# Antibody variants against an Mrr domain-containing protein

The target was a restriction endonuclease type IV Mrr domain-containing protein: MKEIVDFVQEKKLVFKSFRPIEIKSLGSRKKIDIYLAVDLKKYYACIIHIKKKSKILTKEALELMVLHEKLELLNDSKIKKKYIYIQAPLCSKAKALMQENKWMVWHQPILSN

The starting Fv, numbered sequentially along its heavy (HC) and light (LC) chains, was: VH: QVQLQESGPGLVKPSETLSLTCTVSGFFDSVLDRHWVRQAPGKGLEWLGVIEGSGSTNYNTPFTSRLTISVDTSKNQFSLKLSSVTAADTAVYYCARGLLLAIRHWGQGTLVTVSS VL: EIVLTQSPDFQSVTPKEKVTITCRASQSVRSHLHWYQQKPDQSPKLLIKHADDFESGIPSRFSGSGSGTDFTLTINSLEAEDAATYYCQQYNISRWTFGQGTKLEIK

Modelled complex:
Amino acid sequence: MKEIVDFVQEKKLVFKSFRPIEIKSLGSRKKIDIYLAVDLKKYYACIIHIKKKSKILTKEALELMVLHEKLELLNDSKIKKKYIYIQAPLCSKAKALMQENKWMVWHQPILSN
Amino acid sequence: QVQLQESGPGLVKPSETLSLTCTVSGFFDSVLDRHWVRQAPGKGLEWLGVIEGSGSTNYNTPFTSRLTISVDTSKNQFSLKLSSVTAADTAVYYCARGLLLAIRHWGQGTLVTVSS
Amino acid sequence: EIVLTQSPDFQSVTPKEKVTITCRASQSVRSHLHWYQQKPDQSPKLLIKHADDFESGIPSRFSGSGSGTDFTLTINSLEAEDAATYYCQQYNISRWTFGQGTKLEIK
Repeated sequence: MKEIVDFVQEKKLVFKSFRPIEIKSLGSRKKIDIYLAVDLKKYYACIIHIKKKSKILTKEALELMVLHEKLELLNDSKIKKKYIYIQAPLCSKAKALMQENKWMVWHQPILSN
Repeated sequence: QVQLQESGPGLVKPSETLSLTCTVSGFFDSVLDRHWVRQAPGKGLEWLGVIEGSGSTNYNTPFTSRLTISVDTSKNQFSLKLSSVTAADTAVYYCARGLLLAIRHWGQGTLVTVSS
Repeated sequence: EIVLTQSPDFQSVTPKEKVTITCRASQSVRSHLHWYQQKPDQSPKLLIKHADDFESGIPSRFSGSGSGTDFTLTINSLEAEDAATYYCQQYNISRWTFGQGTKLEIK
């Protein structure tokens, strides 16, 4: 997705590779974008981009973190870097939960007029 | 914070069914895998089985005929039933939870003694 | 079925000593090997995920390494509170298995 690529470049993240992952290959029907990337130090990164109107609660935060672990199994590798770009309302407890689990959370509500 | 607490009888007679319940306080979520692990006195950890977030169960091979793991989401509980017990089933039983790969949250454990 | 074999089963150790515990898998588990510490009369505690990814609050004297079939847990300068039993654990296709454990005691 061009929007997520532009955003990660704005945040000064540089990757050697950056490719979309088909969400159903992770056993999910969520309407989100998920990417596998390799940074310049050859570490894998998981990048999730969510754009929706409904609020992200703690249950959904857990579901998103499970997707990262499923991606580790699919890619048969450790994916140490975890990034999420949220364009949705976000519960503060959900944000804290992800940050406690070493996710880099970027939050920009969609409804910013 | 997630806290897990095992409950059930501490003494079970041979040939009967061992029955334990794990109550999850705080955030309970069907996303997490729910495990039972036991440890016989002076021995190592033995994984018994899991009920996954999907509801699917998977049991360690020696227990497939005797073990049932179930969940009651309305009560924030999951349960263990182990039938036809013997003295070899005497152990500390732990309930535990994790996302998928590792088992991160553990209860404090409860000793179950199988004796006449 | 994957069997995890730890070495040693038991080791009596002196404070400040470097201690290395090994875990060998009967077949490759890639990096999906995890380490737990269980102090006497306590529940297990996750120390390290994925061979070398530390949980929050774990002292820096602990380190992990390995991939495939051979993994190590190292305590670089042992402290008295590190007396415990250590377990490795793997996940493969809905199976969670533990090694037999390595008990560390203070001399």

Every structure and binding effect here was computed rather than measured.

## HC F27V and LC S56N

With HC F27V and LC S56N, the binder was predicted to bind less readily. HC F27, in CDR-H1, had no steady target contact, and LC S56, in CDR-L2, only grazed target E100. The variant could not be placed reliably, so the contacts left the loss unexplained. The starting design remained our baseline.

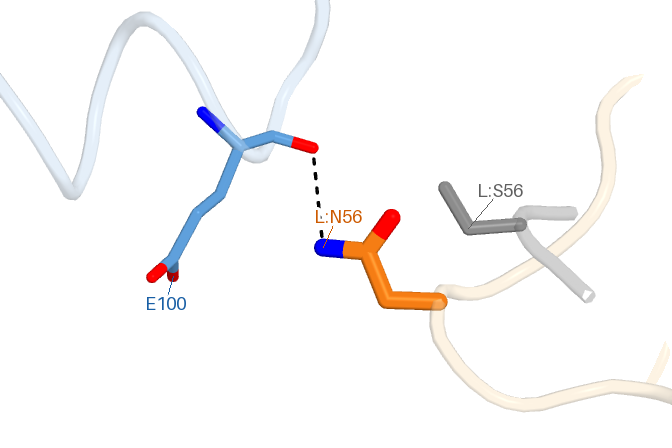
Here is LC S56N near target E100, with the old side chain gray, the new one orange and the target residue blue. These views use one predicted model apiece and draw its polar contacts as dashes; a bond that most other predictions lack is treated as absent in the text.

## HC L100A and LC D53V

The modelled grip of the HC L100A, LC D53V variant loosened sharply. In CDR-H3, HC L100 had rested against target E69, K70 and L73, its backbone hydrogen-bonded to E69. LC D53 had formed a salt bridge with target K102. The new arrangement was uncertain, but less hydrophobic surface, the missing charge or both could have been responsible. We kept the baseline.

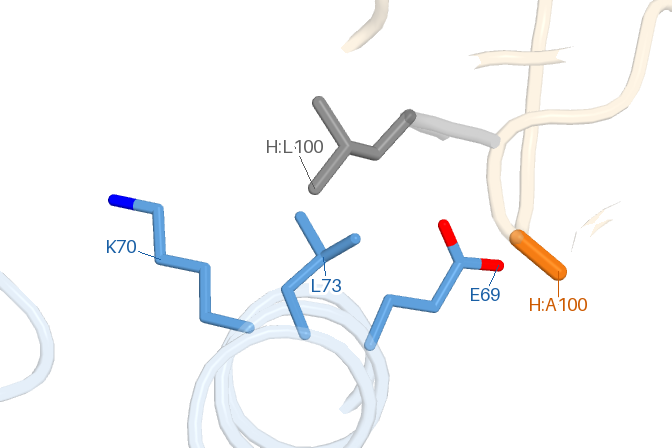
HC L100A is laid onto the earlier pose, beside target E69, K70 and L73.

## HC F27S, D29L and L101H

If HC F27S, D29L and L101H were made, binding was expected to be worse, so none was kept. Unlike HC F27, HC D29 had steady partners, target K59 and L62. HC L101 had touched target E69 and L73, with a backbone hydrogen bond to E69. Polar histidine may have suited that patch poorly, though no dependable structure emerged and no mutation was isolated.

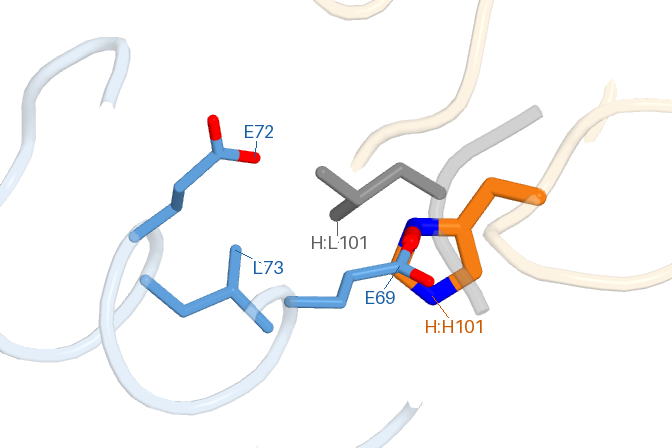
HC L101H appears with target E69, E72 and L73.

## HC S30N, V31T and L100F with LC F54L

The variant carrying HC S30N, V31T and L100F with LC F54L was computed to engage the target far less strongly than the baseline, and was dropped. HC S30 had brushed target K59, HC V31 had lain against K59, L62 and E63, and LC F54 had made a backbone hydrogen bond to target K102. Without a trustworthy pose, we could only suspect crowding by HC F100 or unwelcome polarity from HC T31.

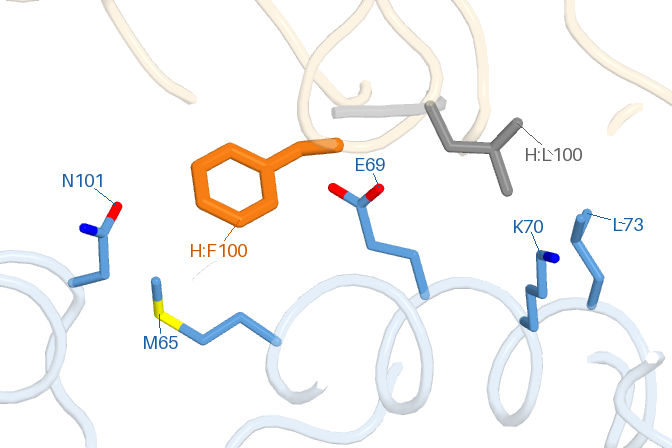
HC L100F is shown among target M65, E69, K70, L73 and N101.

## LC S31Y and F54W

Our model suggested that LC S31Y and F54W hindered recognition of the target. LC S31, in CDR-L1, had skimmed target S77 and K78, while LC F54 bonded to K102 through backbone. Both mutations added bulk that perhaps had nowhere useful to go, although the new geometry was unresolved. The baseline stood.

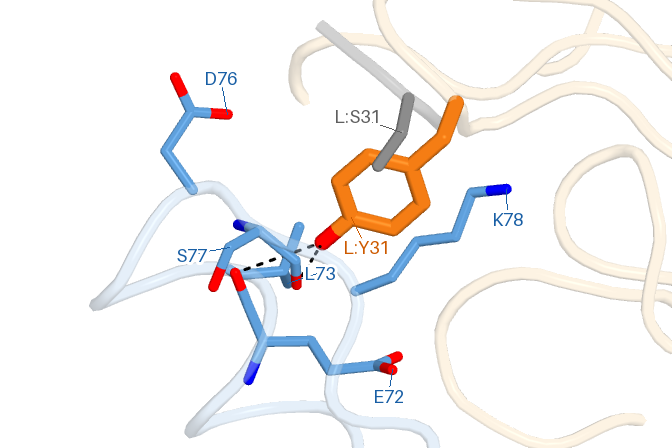
LC S31Y is drawn with target E72, L73, D76, S77 and K78.

## HC F27Q with LC S31L and H50Y

Given HC F27Q with LC S31L and H50Y, the binder was predicted to bind less readily, and we kept the baseline. Of the original residues, LC H50 was the most engaged, hydrogen-bonding to target E72 and leaning on K78. The larger tyrosine may have disturbed that fit, but the modelled complex was too uncertain to tell.

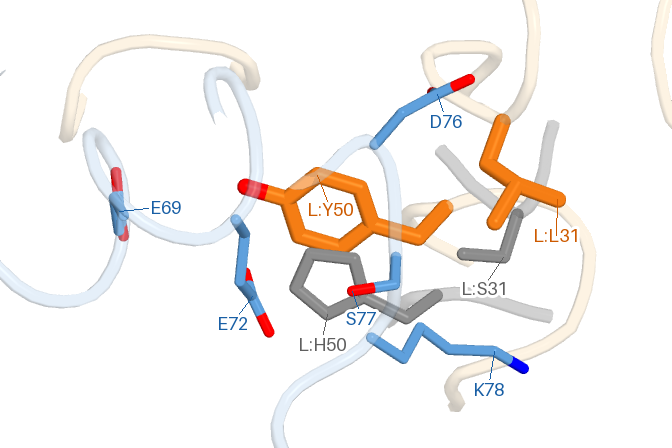
LC H50Y and S31L appear beside target E69, E72, D76, S77 and K78.

## LC N92R

The computed grip of the LC N92R variant loosened. This CDR-L3 asparagine had no consistent target partner, and the arginine variant found no convincing pose. The contacts offered no explanation, and the baseline stayed.

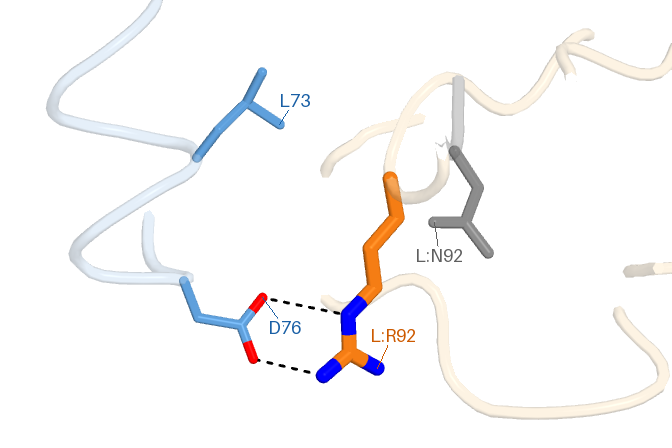
Here is LC N92R with target L73 and D76.

## LC F54L

With LC F54L alone, binding was expected to be worse, so the baseline held. Leucine could in principle have preserved the backbone hydrogen bond to target K102. With the variant's placement in doubt, the cause remained open.

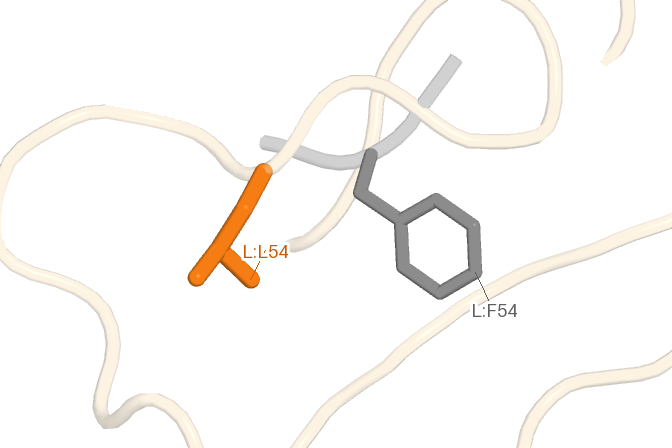
LC F54L is shown with no target residue close enough to draw.

## HC V31S and L99D

The HC V31S, L99D variant engaged the target less strongly than the baseline in our predictions, and was set aside. HC V31 had covered target K59, L62 and E63, and HC L99 had met V66 and E69. No reliable pose emerged, but both mutations removed hydrophobic surface, and aspartate might also have repelled target E69.

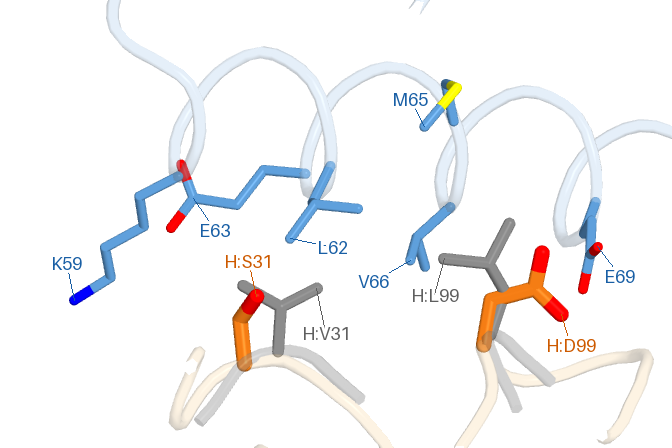
HC L99D and V31S are overlaid on the earlier pose, with target K59, L62, E63, M65, V66 and E69.

## LC H32F

Our model suggested that LC H32F greatly enhanced recognition of the target. This CDR-L1 histidine had packed against target E72 and L73. Phenylalanine kept those contacts and reached D76 and S77, while elsewhere LC K49 gained a salt bridge to target E69.

Here we could credit a single mutation. The larger, nonpolar ring plausibly fitted better over target L73 and the place where its helix gave way to a loop. This variant became the baseline.

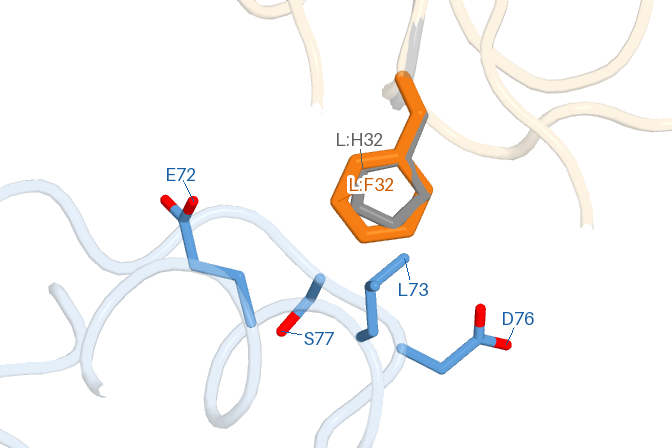
LC H32F appears with target E72, L73, D76 and S77.

## HC D29E and R104E

With HC D29E and R104E, the binder was predicted to bind more readily. In the current baseline, HC D29 touched target L62. The longer glutamate also packed against K59 and hydrogen-bonded to T58. In CDR-H3, HC R104E traded a hydrogen bond to target N101 for a like charge near E69.

Elsewhere, HC L100 gained contact with target K70 and LC H50 a backbone hydrogen bond to K78, while HC F27 and V31 lost contact with target T58 and K59, respectively. The reach of HC E29 seemed the likelier benefit, but it was not tested alone. Both mutations were carried forward.

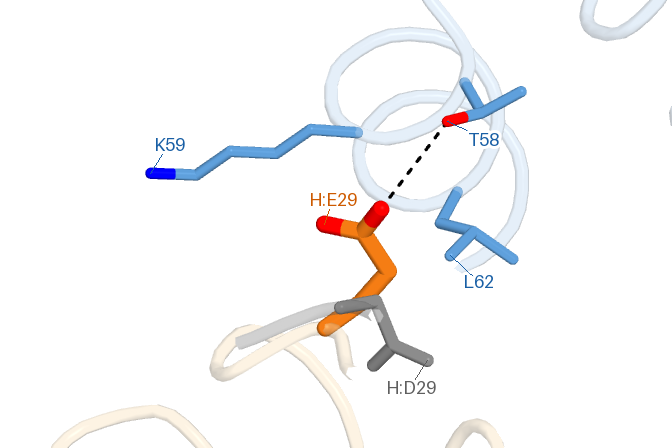
HC D29E is drawn beside target T58, K59 and L62.

## HC L100V and E104D with LC S31T and I93G

For HC L100V and E104D with LC S31T and I93G, the modelled grip tightened. HC V100 kept the backbone hydrogen bond to target E69 and the packing against E69 and L73, exchanging K70 for V66. The shorter HC D104 no longer sat close to target E69, which may have eased repulsion.

LC T31, like serine, only grazed target K78, LC G93 brushed L73, and LC D53 gained a salt bridge to K78. We could not divide the credit, and all four mutations entered the baseline.

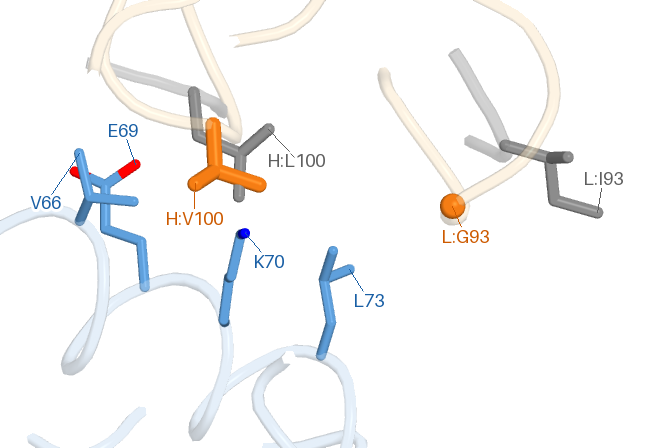
HC L100V and LC I93G are shown with target V66, E69, K70 and L73.

## LC K49Y

If LC K49Y was made, binding was expected to be worse. This framework lysine had formed a salt bridge with target E69, whereas tyrosine offered a neutral hydrogen bond. The positive charge apparently mattered beside that glutamate, and lysine stayed.

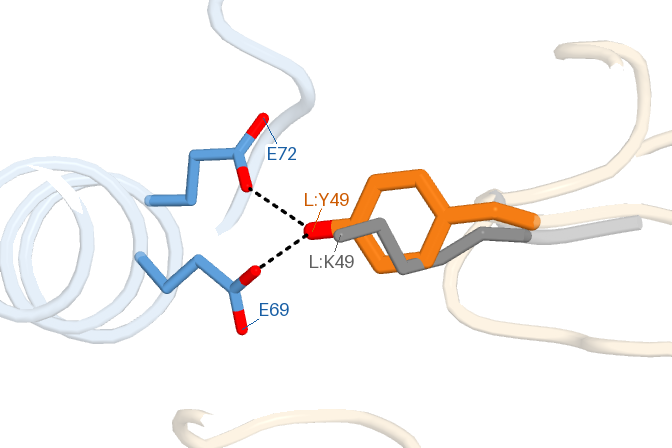
Here is LC K49Y beside target E69 and E72.

## HC L99M and L101Y with LC D53W

The variant with HC L99M and L101Y plus LC D53W was computed to engage the target less strongly than the baseline. HC M99 kept leucine's contacts with target M65, V66 and E69. HC Y101 hydrogen-bonded to target E72 but gave up L73 and the backbone bond to E69. LC W53 spread across target E72, K78, I79 and K80, sacrificing the K78 salt bridge.

HC L32, HC V100 and LC F32 also lost contact with target L62, V66 and S77, respectively. The added aromatic surface seemingly could not repay those losses, and nothing was kept.

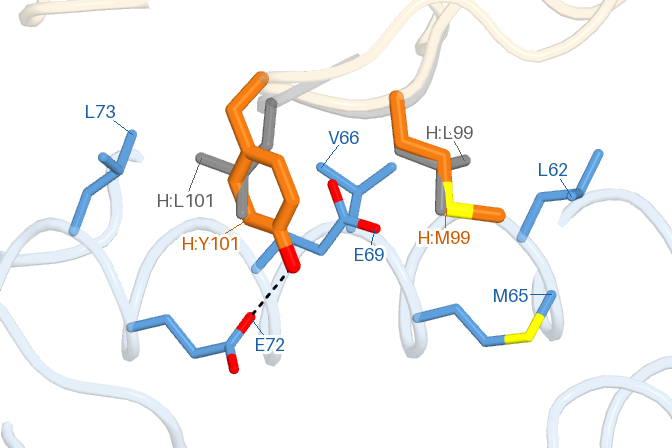
HC L99M and L101Y appear among target L62, M65, V66, E69, E72 and L73.

## HC L99G and V100I with LC F54L and G93S

Our model suggested that HC L99G and V100I with LC F54L and G93S severely hindered recognition. HC G99 lost target M65 and V66 and scarcely reached E69. HC I100 kept its backbone bond but exchanged target V66 for K70. HC L101 lost its backbone bond to target E69, and both LC F32 and LC position 93 lost touch with L73.

New hydrogen bonds, from the LC L54 backbone to target K102 and from LC S56 to the target E100 backbone, did not compensate. Glycine may have left a cavity and loosened CDR-H3, though it was not isolated. We retained the baseline.

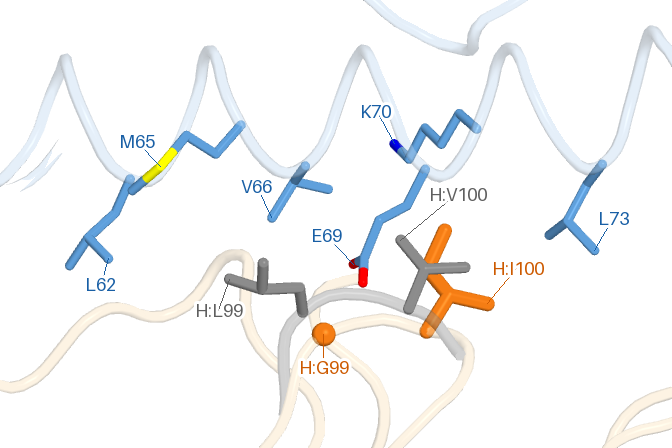
HC V100I and L99G are drawn with target L62, M65, V66, E69, K70 and L73.

## HC L101I with LC F54L and N92R

Given HC L101I with LC F54L and N92R, the binder was predicted to bind more readily. HC I101 preserved the backbone bond to target E69 and the packing against E69 and L73. LC L54 made a backbone hydrogen bond to target K102, which phenylalanine had only brushed. Where LC N92 had grazed target L73, arginine formed a salt bridge with D76, and LC R30 gained a hydrogen bond to target S77.

Each LC mutation had fared worse alone in the starting design, so their effects may have depended on the surrounding interface, or HC L101I may have outweighed them. All three were kept.

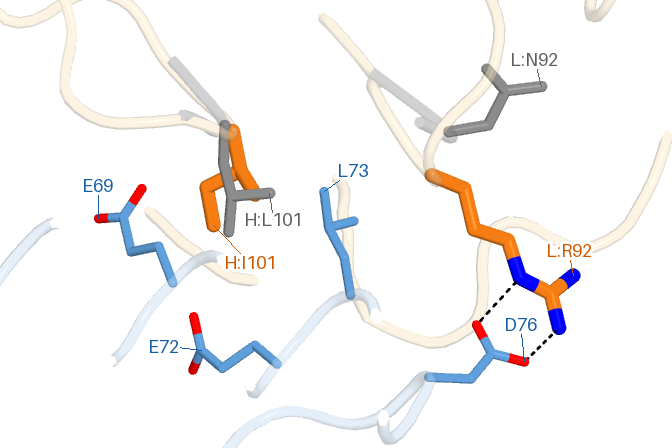
HC L101I and LC N92R appear with target E69, E72, L73 and D76.

## The accumulated mutations

That variant was the best overall, with far better predicted binding than the start. It carried HC D29E, L100V, L101I and R104D, and LC S31T, H32F, F54L, N92R and I93G.

Its sequence was: VH: QVQLQESGPGLVKPSETLSLTCTVSGFFESVLDRHWVRQAPGKGLEWLGVIEGSGSTNYNTPFTSRLTISVDTSKNQFSLKLSSVTAADTAVYYCARGLVIAIDHWGQGTLVTVSS VL: EIVLTQSPDFQSVTPKEKVTITCRASQSVRTFLHWYQQKPDQSPKLLIKHADDLESGIPSRFSGSGSGTDFTLTINSLEAEDAATYYCQQYRGSRWTFGQGTKLEIK

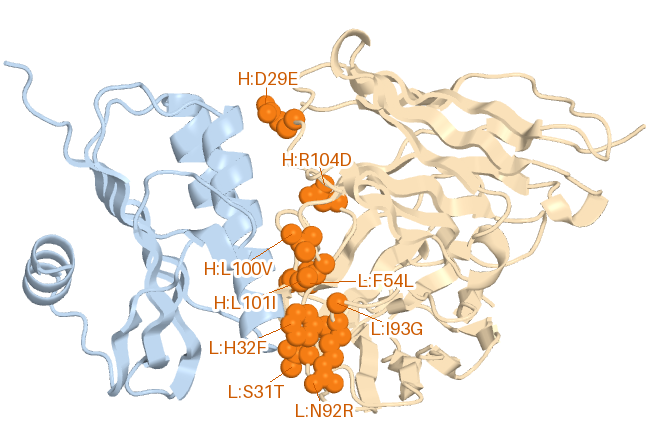
The whole final complex shows the target in pale blue, the binder in pale orange and the side chains changed from the start as orange spheres.

So what did this target want? The predictions favored aliphatic side chains at HC 99 to 101, covering target M65, V66 and L73, with backbone hydrogen bonds to E69. They favored phenylalanine at LC 32, the clearest single gain, which joined LC Y91 against target L73. In CDR-H1, HC F27, E29, V31 and L32 covered target T58, K59, E63 and L62.

Around that core, they favored complementary charges: LC K49 for target E69, LC D52 and D53 for the K78 and K80 loop and, in the final setting, LC R92 for D76. LC H50 supplied a hydrogen bond to target E72.

They disfavored losing the charge at LC 49. With less certainty, because the mutations came in groups, they also disfavored glycine or aspartate at HC 99, alanine at HC 100, aromatic rings at HC 100 or 101, bulky residues at LC 31 and removing the acid at LC 53.